The target was a gammaproteobacterial protein of the GFA family. Its site comprised a patch of β-strands, a nearby loop and a helical stretch near the C-terminus, and the binder directed against it was a nanobody (VHH).

Target sequence: MAKESKGSCLCGKVAITVTLNNTGLHACHCNTCRKWGGGPLFGYFHEGLIALKGKEYVSTYNSSDWAERSFCKHCGSHLLYKIKGQDIYSISAWILDDVENIHFDSQVFIDKKPAYYSLADKTEEYTEEQVLAMYASESQK

Starting nanobody: QVQLVESGGGLVQAGGSLRLSCAASGFDVSKGYVAWYRQAPGKEREWVAAIMSLYHRIKYADSVKGRFTISRDNAKNTVYLQMNSLKPEDTAVYYCYVLDKDKYWGQGTQVTVSA

The two are predicted to dock like this:
Amino acid sequence: MAKESKGSCLCGKVAITVTLNNTGLHACHCNTCRKWGGGPLFGYFHEGLIALKGKEYVSTYNSSDWAERSFCKHCGSHLLYKIKGQDIYSISAWILDDVENIHFDSQVFIDKKPAYYSLADKTEEYTEEQVLAMYASESQK
Amino acid sequence: QVQLVESGGGLVQAGGSLRLSCAASGFDVSKGYVAWYRQAPGKEREWVAAIMSLYHRIKYADSVKGRFTISRDNAKNTVYLQMNSLKPEDTAVYYCYVLDKDKYWGQGTQVTVSA
């Protein structure tokens, strides 16, 4: 049975509550994620509702035509990557305090990872083309 | 080399059920993108459903949501499409599709739904 997880930004002004259906941690190596956060984006993929307290401290940046990224405007903590118009998120991994049964599940945009680093864990790896193929197939209706 | 073999098609009355199978070799169905497409006579091939291990995502075309279920058996390296509440408009050749480094298609299996 899925358990409710709680967390906050570094300063505590934004609090988050979510029931994760998938506790697999992913890392995105794309240039935008690395530029936004100073490294690969570690997150939990989530479809569904997220409860936030302290919304007055949440700032949102439109990072592309299809995505926005939110952060705490007081402490700068990155919170959410969101697909516009849908309840589909990558939740920044370490703002959640009590996720059970975490495992490093996958790396995405592996073909966009700079050569000068590698993560030691062996995970499933997906290229940009592989990630985008599912969206392109669905949008061709 | 990737090979995809569909089976399970046939003739069924409207409201009936069928389960399609896609047995794969040269590709691990637990670690990639596998989809079902269909092509009705005189129409373009259309996407039906997909399963991808990334984020454990399963997606369906709107026309089949709630009626069709995609699943996989990693031990048999096989992907399934359970089709329930079939309608005459579901009549088509159904194709298994894999995206690896390249695009791979199966031979197709005919599904015919009679009124």
């Amino acid at each position: 049975m899925a358990k409710e997880s709680k967390g906050s930004c570094l300063c505590g002004k934004v609090a988050i509550t979510v029931t994760l259906n998938n506790t697999g941690l992913h890392a995105c190596h794309c240039n935008t994620c690395r530029k936004w956060g100073g490294g690969p984006l570690f997150g939990y993929f989530h479809e569904g509702l997220i409860a936030l307290k302290g919304k007055e401290y949440v700032s949102t940046y439109n990072s592309s035509d299809w995505a926005e990224r939110s952060f705490c405007k007081h402490c700068g903590s990155h919170l959410l990557y969101k697909i516009k118009g849908q309840d589909i998120y990558s939740i920044s991994a370490w703002i959640l305090d009590d996720v059970e049964n975490i495992h490093f599940d996958s790396q995405v945009f592996i073909d966009k990872k700079p050569a000068y680093y590698s993560l030691a864990d062996k995970t499933e790896e997906y290229t940009e083309e592989q990630v985008l193929a599912m969206y392109a197939s669905e949008s061709q209706k | 080399q990737v090979q995809l073999v569909e089976s399970g098609g046939g003739l069924v009355q409207a409201g009936g059920s069928l389960r399609l199978s896609c047995a794969a070799s040269g590709f691990d169905v637990s670690k990639g993108y596998v989809a079902w497409y269909r092509q009705a006579p005189g129409k373009e091939r259309e996407w039906v459903a997909a399963i991808m291990s990334l984020y454990h995502r399963i997606k369906y075309a709107d026309s089949v949501k709630g009626r069709f279920t995609i699943s996989r058996d990693n031990a048999k390296n096989t992907v399934y499409l359970q089709m329930n509440s079939l309608k005459p408009e579901d009549t088509a050749v159904y194709y298994c599709y894999v995206l690896d480094k390249d695009k791979y298609w199966g031979q197709g299996t005919q599904v015919t739904v009679s009124a």

Residues are numbered sequentially along each chain, without an antibody numbering scheme. All structures and outcomes were computed, and none was measured.

In the starting model, CDR2 lay against target strand residues His26, Phe45, Val108 and Tyr126. CDR1 reached target Glu124, and all three CDRs met the helical stretch around target Met134. Each step was made on, and compared with, the best design so far, termed the template.

The first step, p.Tyr55Asn, replaced a CDR2 tyrosine that rested on target His26 and Phe45 and hydrogen-bonded through its backbone to target Asn22. Predicted binding was improved, and the variant became the template. Asn55 hydrogen-bonded to Asn22 and retained Phe45, while binder Leu54 gained Phe45 and binder Leu99 moved from target Ala133 to Glu129 and Gln130. The amide may have suited the polar loop residue, although the adjustments elsewhere could equally have contributed.

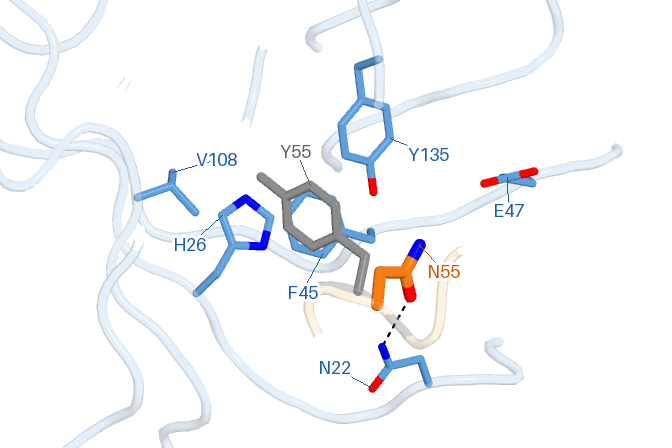
The p.Tyr55Asn replacement, with the old side chain in gray, the new one in orange, and target residues including Asn22, His26 and Phe45 in blue. In every panel, a dashed line is a polar contact in that particular model; the text follows the consensus of the predictions, so the two can differ.

In p.Ser53Asp/p.Arg57Tyr/p.Lys103Arg, CDR2 Ser53 had only grazed target Tyr126, CDR2 Arg57 had paired with target Glu47 and lain against Met134 and Tyr135, and CDR3 Lys103 had formed a salt bridge with target Glu129. The combination was predicted to boost binding and was carried forward. In a shifted pose, Tyr57 contacted Met134 and hydrogen-bonded to its backbone, and binder Leu54 also reached Met134. Asp53 and Arg103 kept their predecessors' contacts. A better fit around the methionine was plausible, but this step alone could not apportion credit.

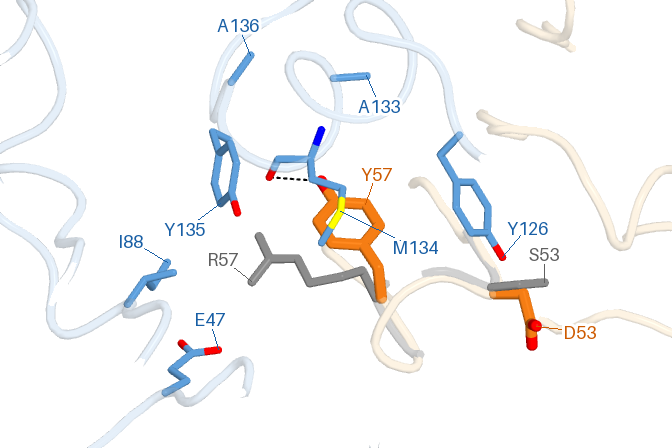
The p.Ser53Asp/p.Arg57Tyr replacements near target Glu47, Tyr126, Met134 and Tyr135.

Next came p.Lys31Arg/p.Leu54Tyr/p.Arg103Lys. CDR1 Lys31 and CDR3 Arg103 had formed salt bridges with target Glu124 and Glu129, respectively, and CDR2 Leu54 had nestled among target Phe45, Val108, Tyr126 and Met134. Predicted binding was greatly reduced, and no reliable pose emerged. Tyrosine may have been too large or polar for the leucine's hydrophobic niche, though its effect was not isolated.

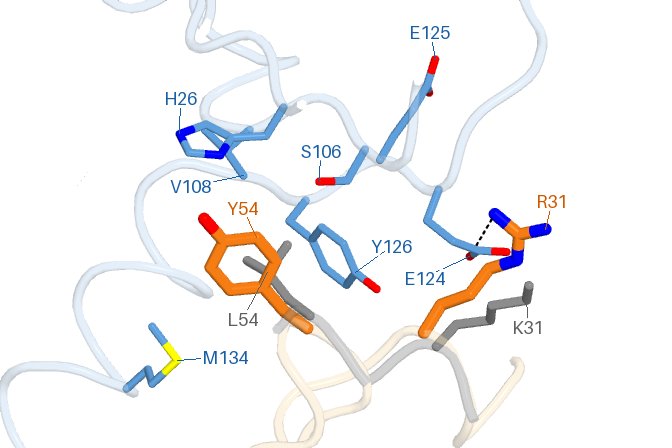
The p.Lys31Arg/p.Leu54Tyr replacements with target Val108, Glu124, Tyr126 and Met134.

The step p.Lys31His/p.Gly32Thr/p.Leu54Phe altered the same lysine and leucine, together with a CDR1 glycine in marginal contact with target Gln130. It was predicted to be highly damaging. His31 offered target Glu124 a hydrogen bond in place of the salt bridge, Thr32 remained peripheral, and Phe54 exchanged target Phe45 for Ser106. Either the lost charge pair or the rigid ring could have been responsible.

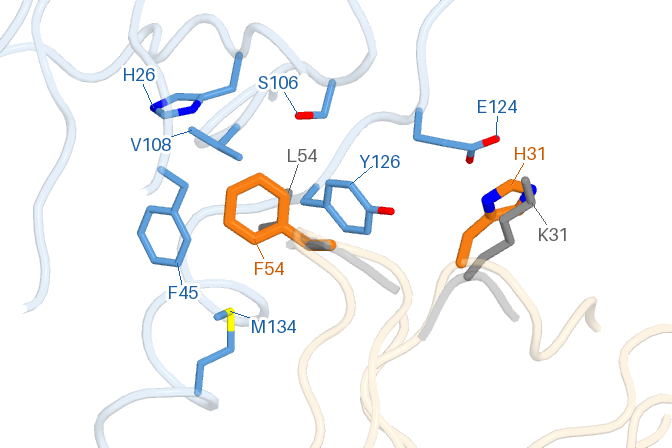
The p.Lys31His/p.Leu54Phe replacements with target Phe45, Ser106, Val108 and Glu124.

With p.Tyr33Trp, a CDR1 ring resting on target Ala133 was enlarged. This was predicted to diminish binding sharply. Trp33 still touched Ala133, so the contacts did not explain the result.

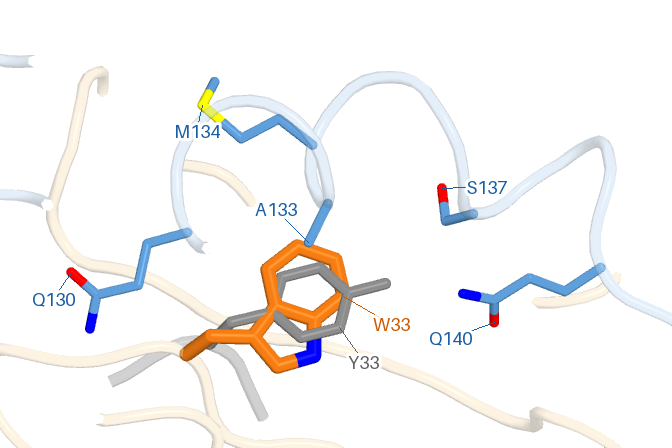
The p.Tyr33Trp replacement beside target Ala133, Met134 and Ser137.

CDR2 Met52, which lay against target Tyr126, Gln130 and Met134, was changed by p.Met52Thr. Predicted binding was strongly reduced, and the nanobody could not be placed with confidence. A short, polar, branched side chain probably could not span those three residues.

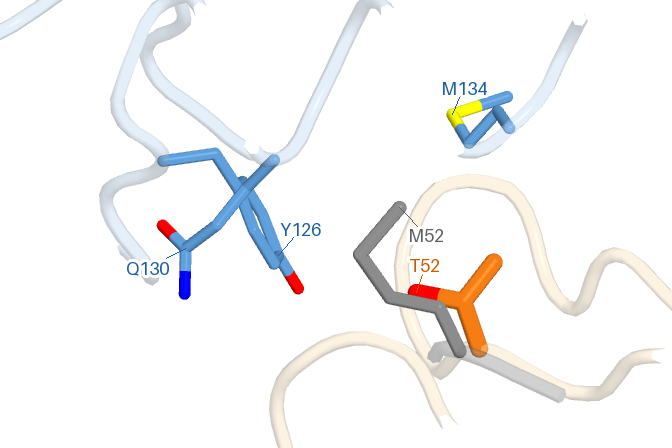
The p.Met52Thr replacement with target Tyr126, Gln130 and Met134.

The same methionine, bridging the target's strand and helix, was then subjected to p.Met52Trp. This too was predicted to impair binding severely, leaving no dependable model of the complex. Taken with the threonine result, it suggested that the space required methionine's slender, flexible shape.

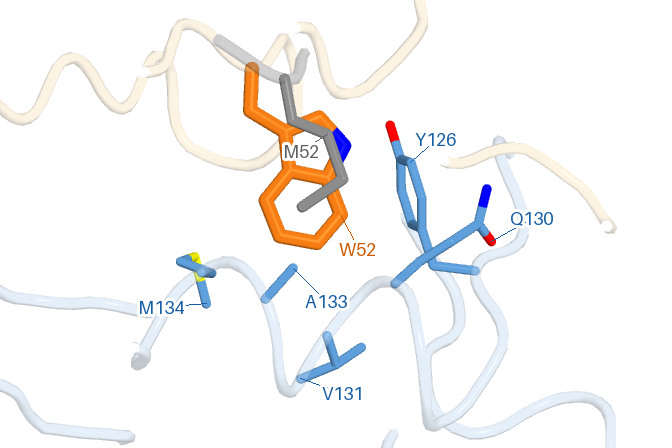
The p.Met52Trp replacement among target Tyr126, Gln130, Val131 and Met134.

The replacement p.Tyr57Arg restored the original CDR2 residue where tyrosine had contacted target Met134 and bonded to its backbone. Predicted binding was reduced. The pose shifted and Arg57 regained its salt bridge with target Glu47, but binder Leu54 lost Met134. This single reversion supported a contribution from Tyr57 to the earlier gain, perhaps through the pose it favored.

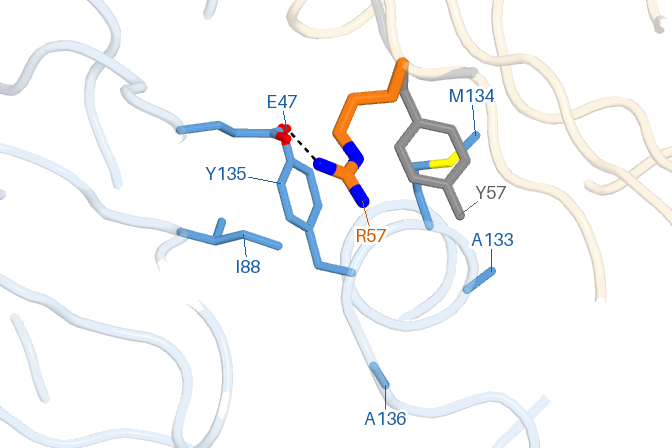
The p.Tyr57Arg replacement near target Glu47, Met134 and Tyr135.

In p.Tyr57Leu, that tyrosine on target Met134 gave way to an aliphatic residue. The change was predicted to diminish binding. Leu57 touched target Met134 and Tyr135 without the hydrogen bond, and binder Leu54 again lost Met134. Hydrophobic contact alone was apparently no substitute for the phenol.

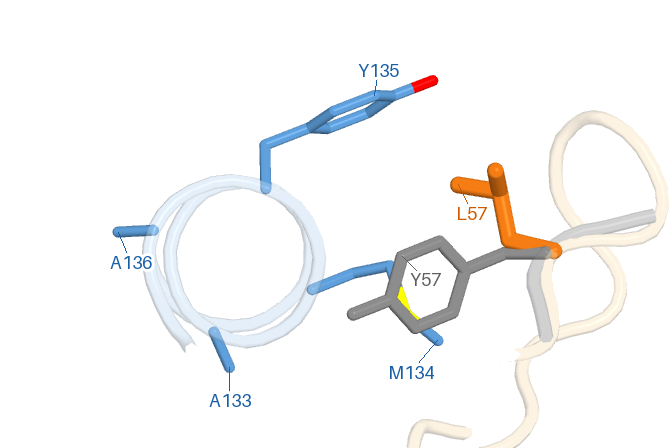
The p.Tyr57Leu replacement beside target Met134 and Tyr135.

The following step, p.Asp53Ile, concerned a CDR2 residue that merely brushed target Tyr126. Predicted binding was greatly reduced, with no credible pose. So slight a contact could not account for this. Since serine and aspartate had both been accommodated, the loop may have needed a small polar residue here.

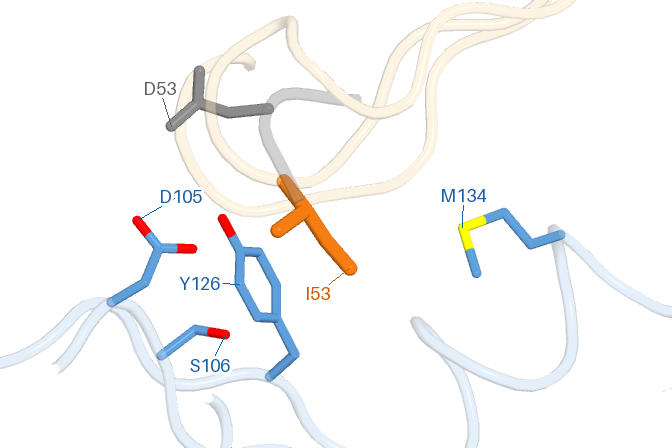
The p.Asp53Ile replacement near target Asp105, Ser106 and Tyr126.

With p.Leu54His, the leucine among target Phe45, Val108, Tyr126 and Met134 was replaced on its own. The substitution was predicted to be severely damaging. No trustworthy pose was obtained, consistent with a polar, rigid ring fitting poorly in a largely nonpolar hollow.

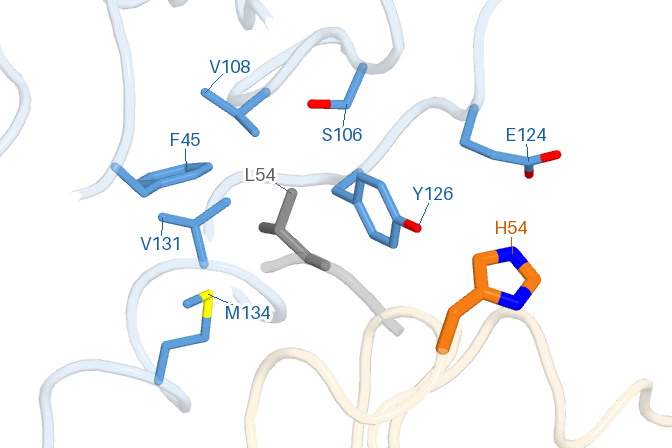
The p.Leu54His variant laid onto the template's pose, with target Phe45, Val108, Tyr126 and Met134.

The step p.Tyr57Ser/p.Leu99Phe/p.Arg103Tyr involved three residues facing the target helix. Tyr57 had engaged target Met134, CDR3 Leu99 had lain on target Glu129 and Gln130, and Arg103 had paired with Glu129. Together the replacements were predicted to impair binding greatly, and the binding mode became uncertain. Loss of a hydrogen bond and a salt bridge was a likely cause, but the individual effects could not be separated.

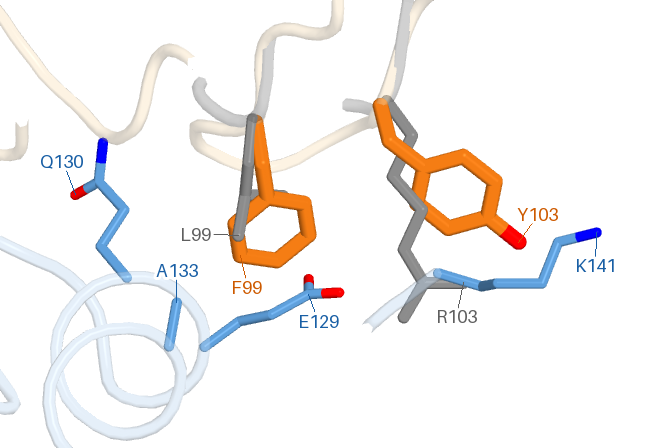
The p.Leu99Phe/p.Arg103Tyr replacements laid onto the template's pose, with target Glu129, Gln130 and Ala133.

Within CDR2, p.Asn55Phe/p.Tyr57Leu/p.Ile58Thr changed the partner of target Asn22 and Phe45, the tyrosine on target Met134, and an isoleucine without persistent target contact. Predicted binding was reduced. In a shifted pose, Phe55 kept only Phe45, Leu57 moved to target Phe45 and Glu47, and Thr58 stayed unengaged. Because p.Tyr57Leu had been unfavorable alone, the result said little about phenylalanine at position 55.

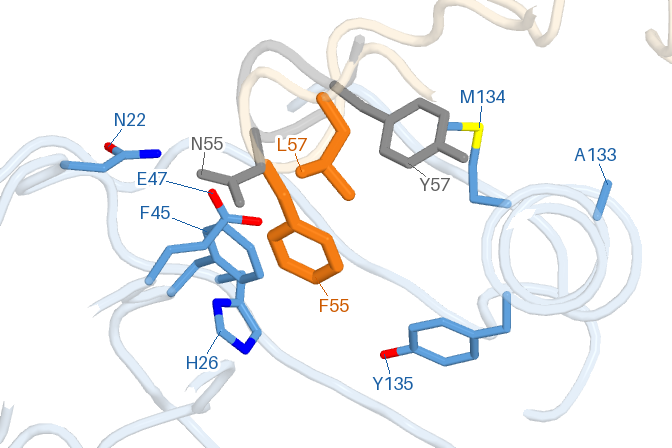
The p.Asn55Phe/p.Tyr57Leu replacements with target Asn22, Phe45, Glu47 and Met134.

In CDR3, p.Leu99Gln replaced the leucine that leaned on target Glu129 and Gln130 and bonded to the latter through its own backbone. This was predicted to diminish binding drastically, and the model settled on no reliable pose. Although its target partners were polar, leucine probably covered their aliphatic portions, a role less suited to glutamine.

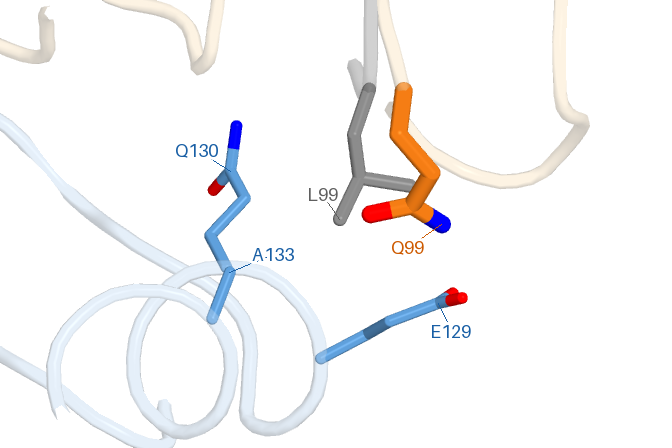
The p.Leu99Gln variant laid onto the template's pose, with target Glu129, Gln130 and Ala133.

The replacement p.Asn55Trp put an indole where asparagine had bonded to target Asn22 and touched Phe45. It was predicted to be advantageous, and the variant became the template. Trp55 gave up the hydrogen bond but spread across target His26, Phe45, Val108 and Met134, while binder Leu54 relinquished Phe45. The indole's reach from the strands to the helix, which the original tyrosine had lacked, probably outweighed the lost bond.

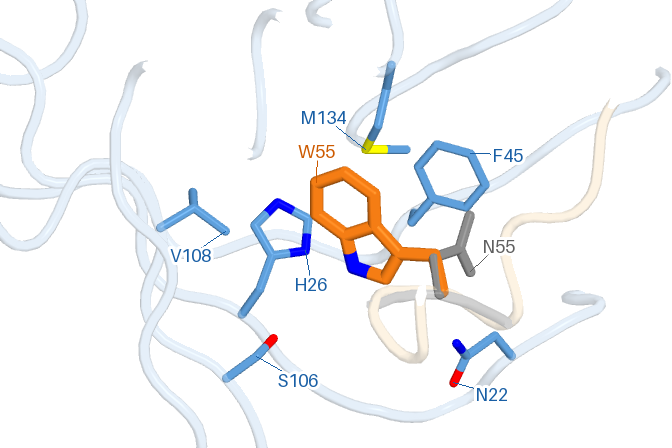
The p.Asn55Trp replacement among target His26, Phe45, Val108 and Met134.

On this template, p.Leu54Tyr/p.Trp55Phe/p.Arg103Tyr changed that tryptophan, the leucine on target Val108, Tyr126 and Met134, and the arginine paired with target Glu129. Predicted binding was greatly reduced, and no convincing arrangement was found. Crowding at position 54, a smaller ring at 55 and the lost charge at 103 could each have contributed.

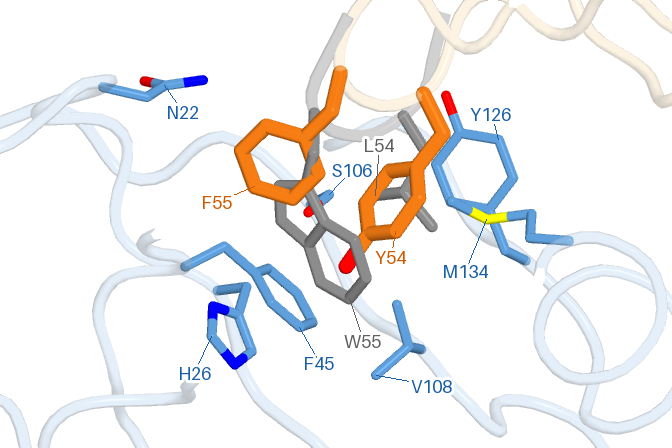
The p.Leu54Tyr/p.Trp55Phe replacements with target His26, Phe45, Val108 and Tyr126.

The replacement p.Tyr33Trp was then repeated, with binder Tyr33 now hydrogen-bonded to target Ser137 as well as touching Ala133. It was predicted to impair binding. Trp33 retained Ala133 but lost the bond. That loss may have mattered, but it could not explain the larger penalty on the earlier template, which had lacked the bond.

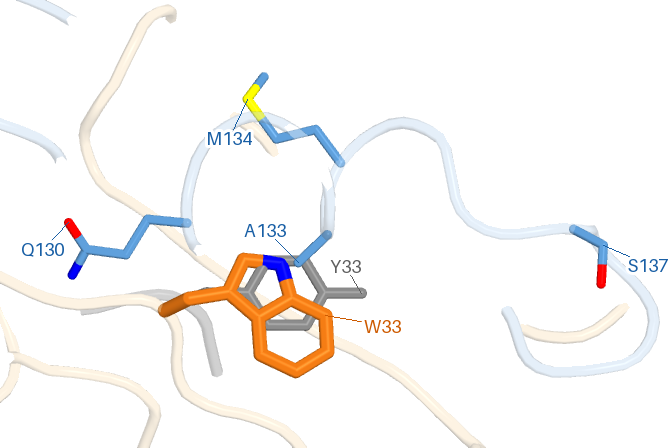
The p.Tyr33Trp replacement with target Gln130, Ala133 and Ser137.

The best design overall carried p.Ser53Asp/p.Tyr55Trp/p.Arg57Tyr/p.Lys103Arg. Its predicted binding was greatly improved over the start, and its interface was modelled with moderate confidence.

Final nanobody: QVQLVESGGGLVQAGGSLRLSCAASGFDVSKGYVAWYRQAPGKEREWVAAIMDLWHYIKYADSVKGRFTISRDNAKNTVYLQMNSLKPEDTAVYYCYVLDKDRYWGQGTQVTVSA

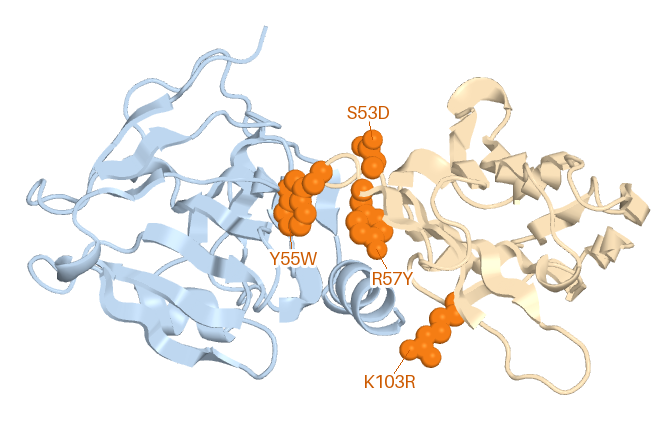
The whole final complex, with the target in pale blue, the binder in pale orange, and side chains that differ from the start as orange spheres.

The predictions favored a binder whose CDR2 filled the hydrophobic surface between the target's strands and Met134. This called for a flexible methionine at binder position 52, an aliphatic leucine at 54, a broad tryptophan at 55, and a tyrosine at 57 able to bond to the target backbone. Around this core, binder Tyr33 and Leu99 lay along the helix, and positive residues at 31 and 103 paired with target Glu124 and Glu129, although neither charge was tested alone. The predictions argued against threonine or tryptophan at 52, isoleucine in place of a small polar residue at 53, arginine or leucine at 57, tryptophan at 33 and glutamine at 99. They also disfavored every variant with a ring at 54, of which only histidine was examined in isolation.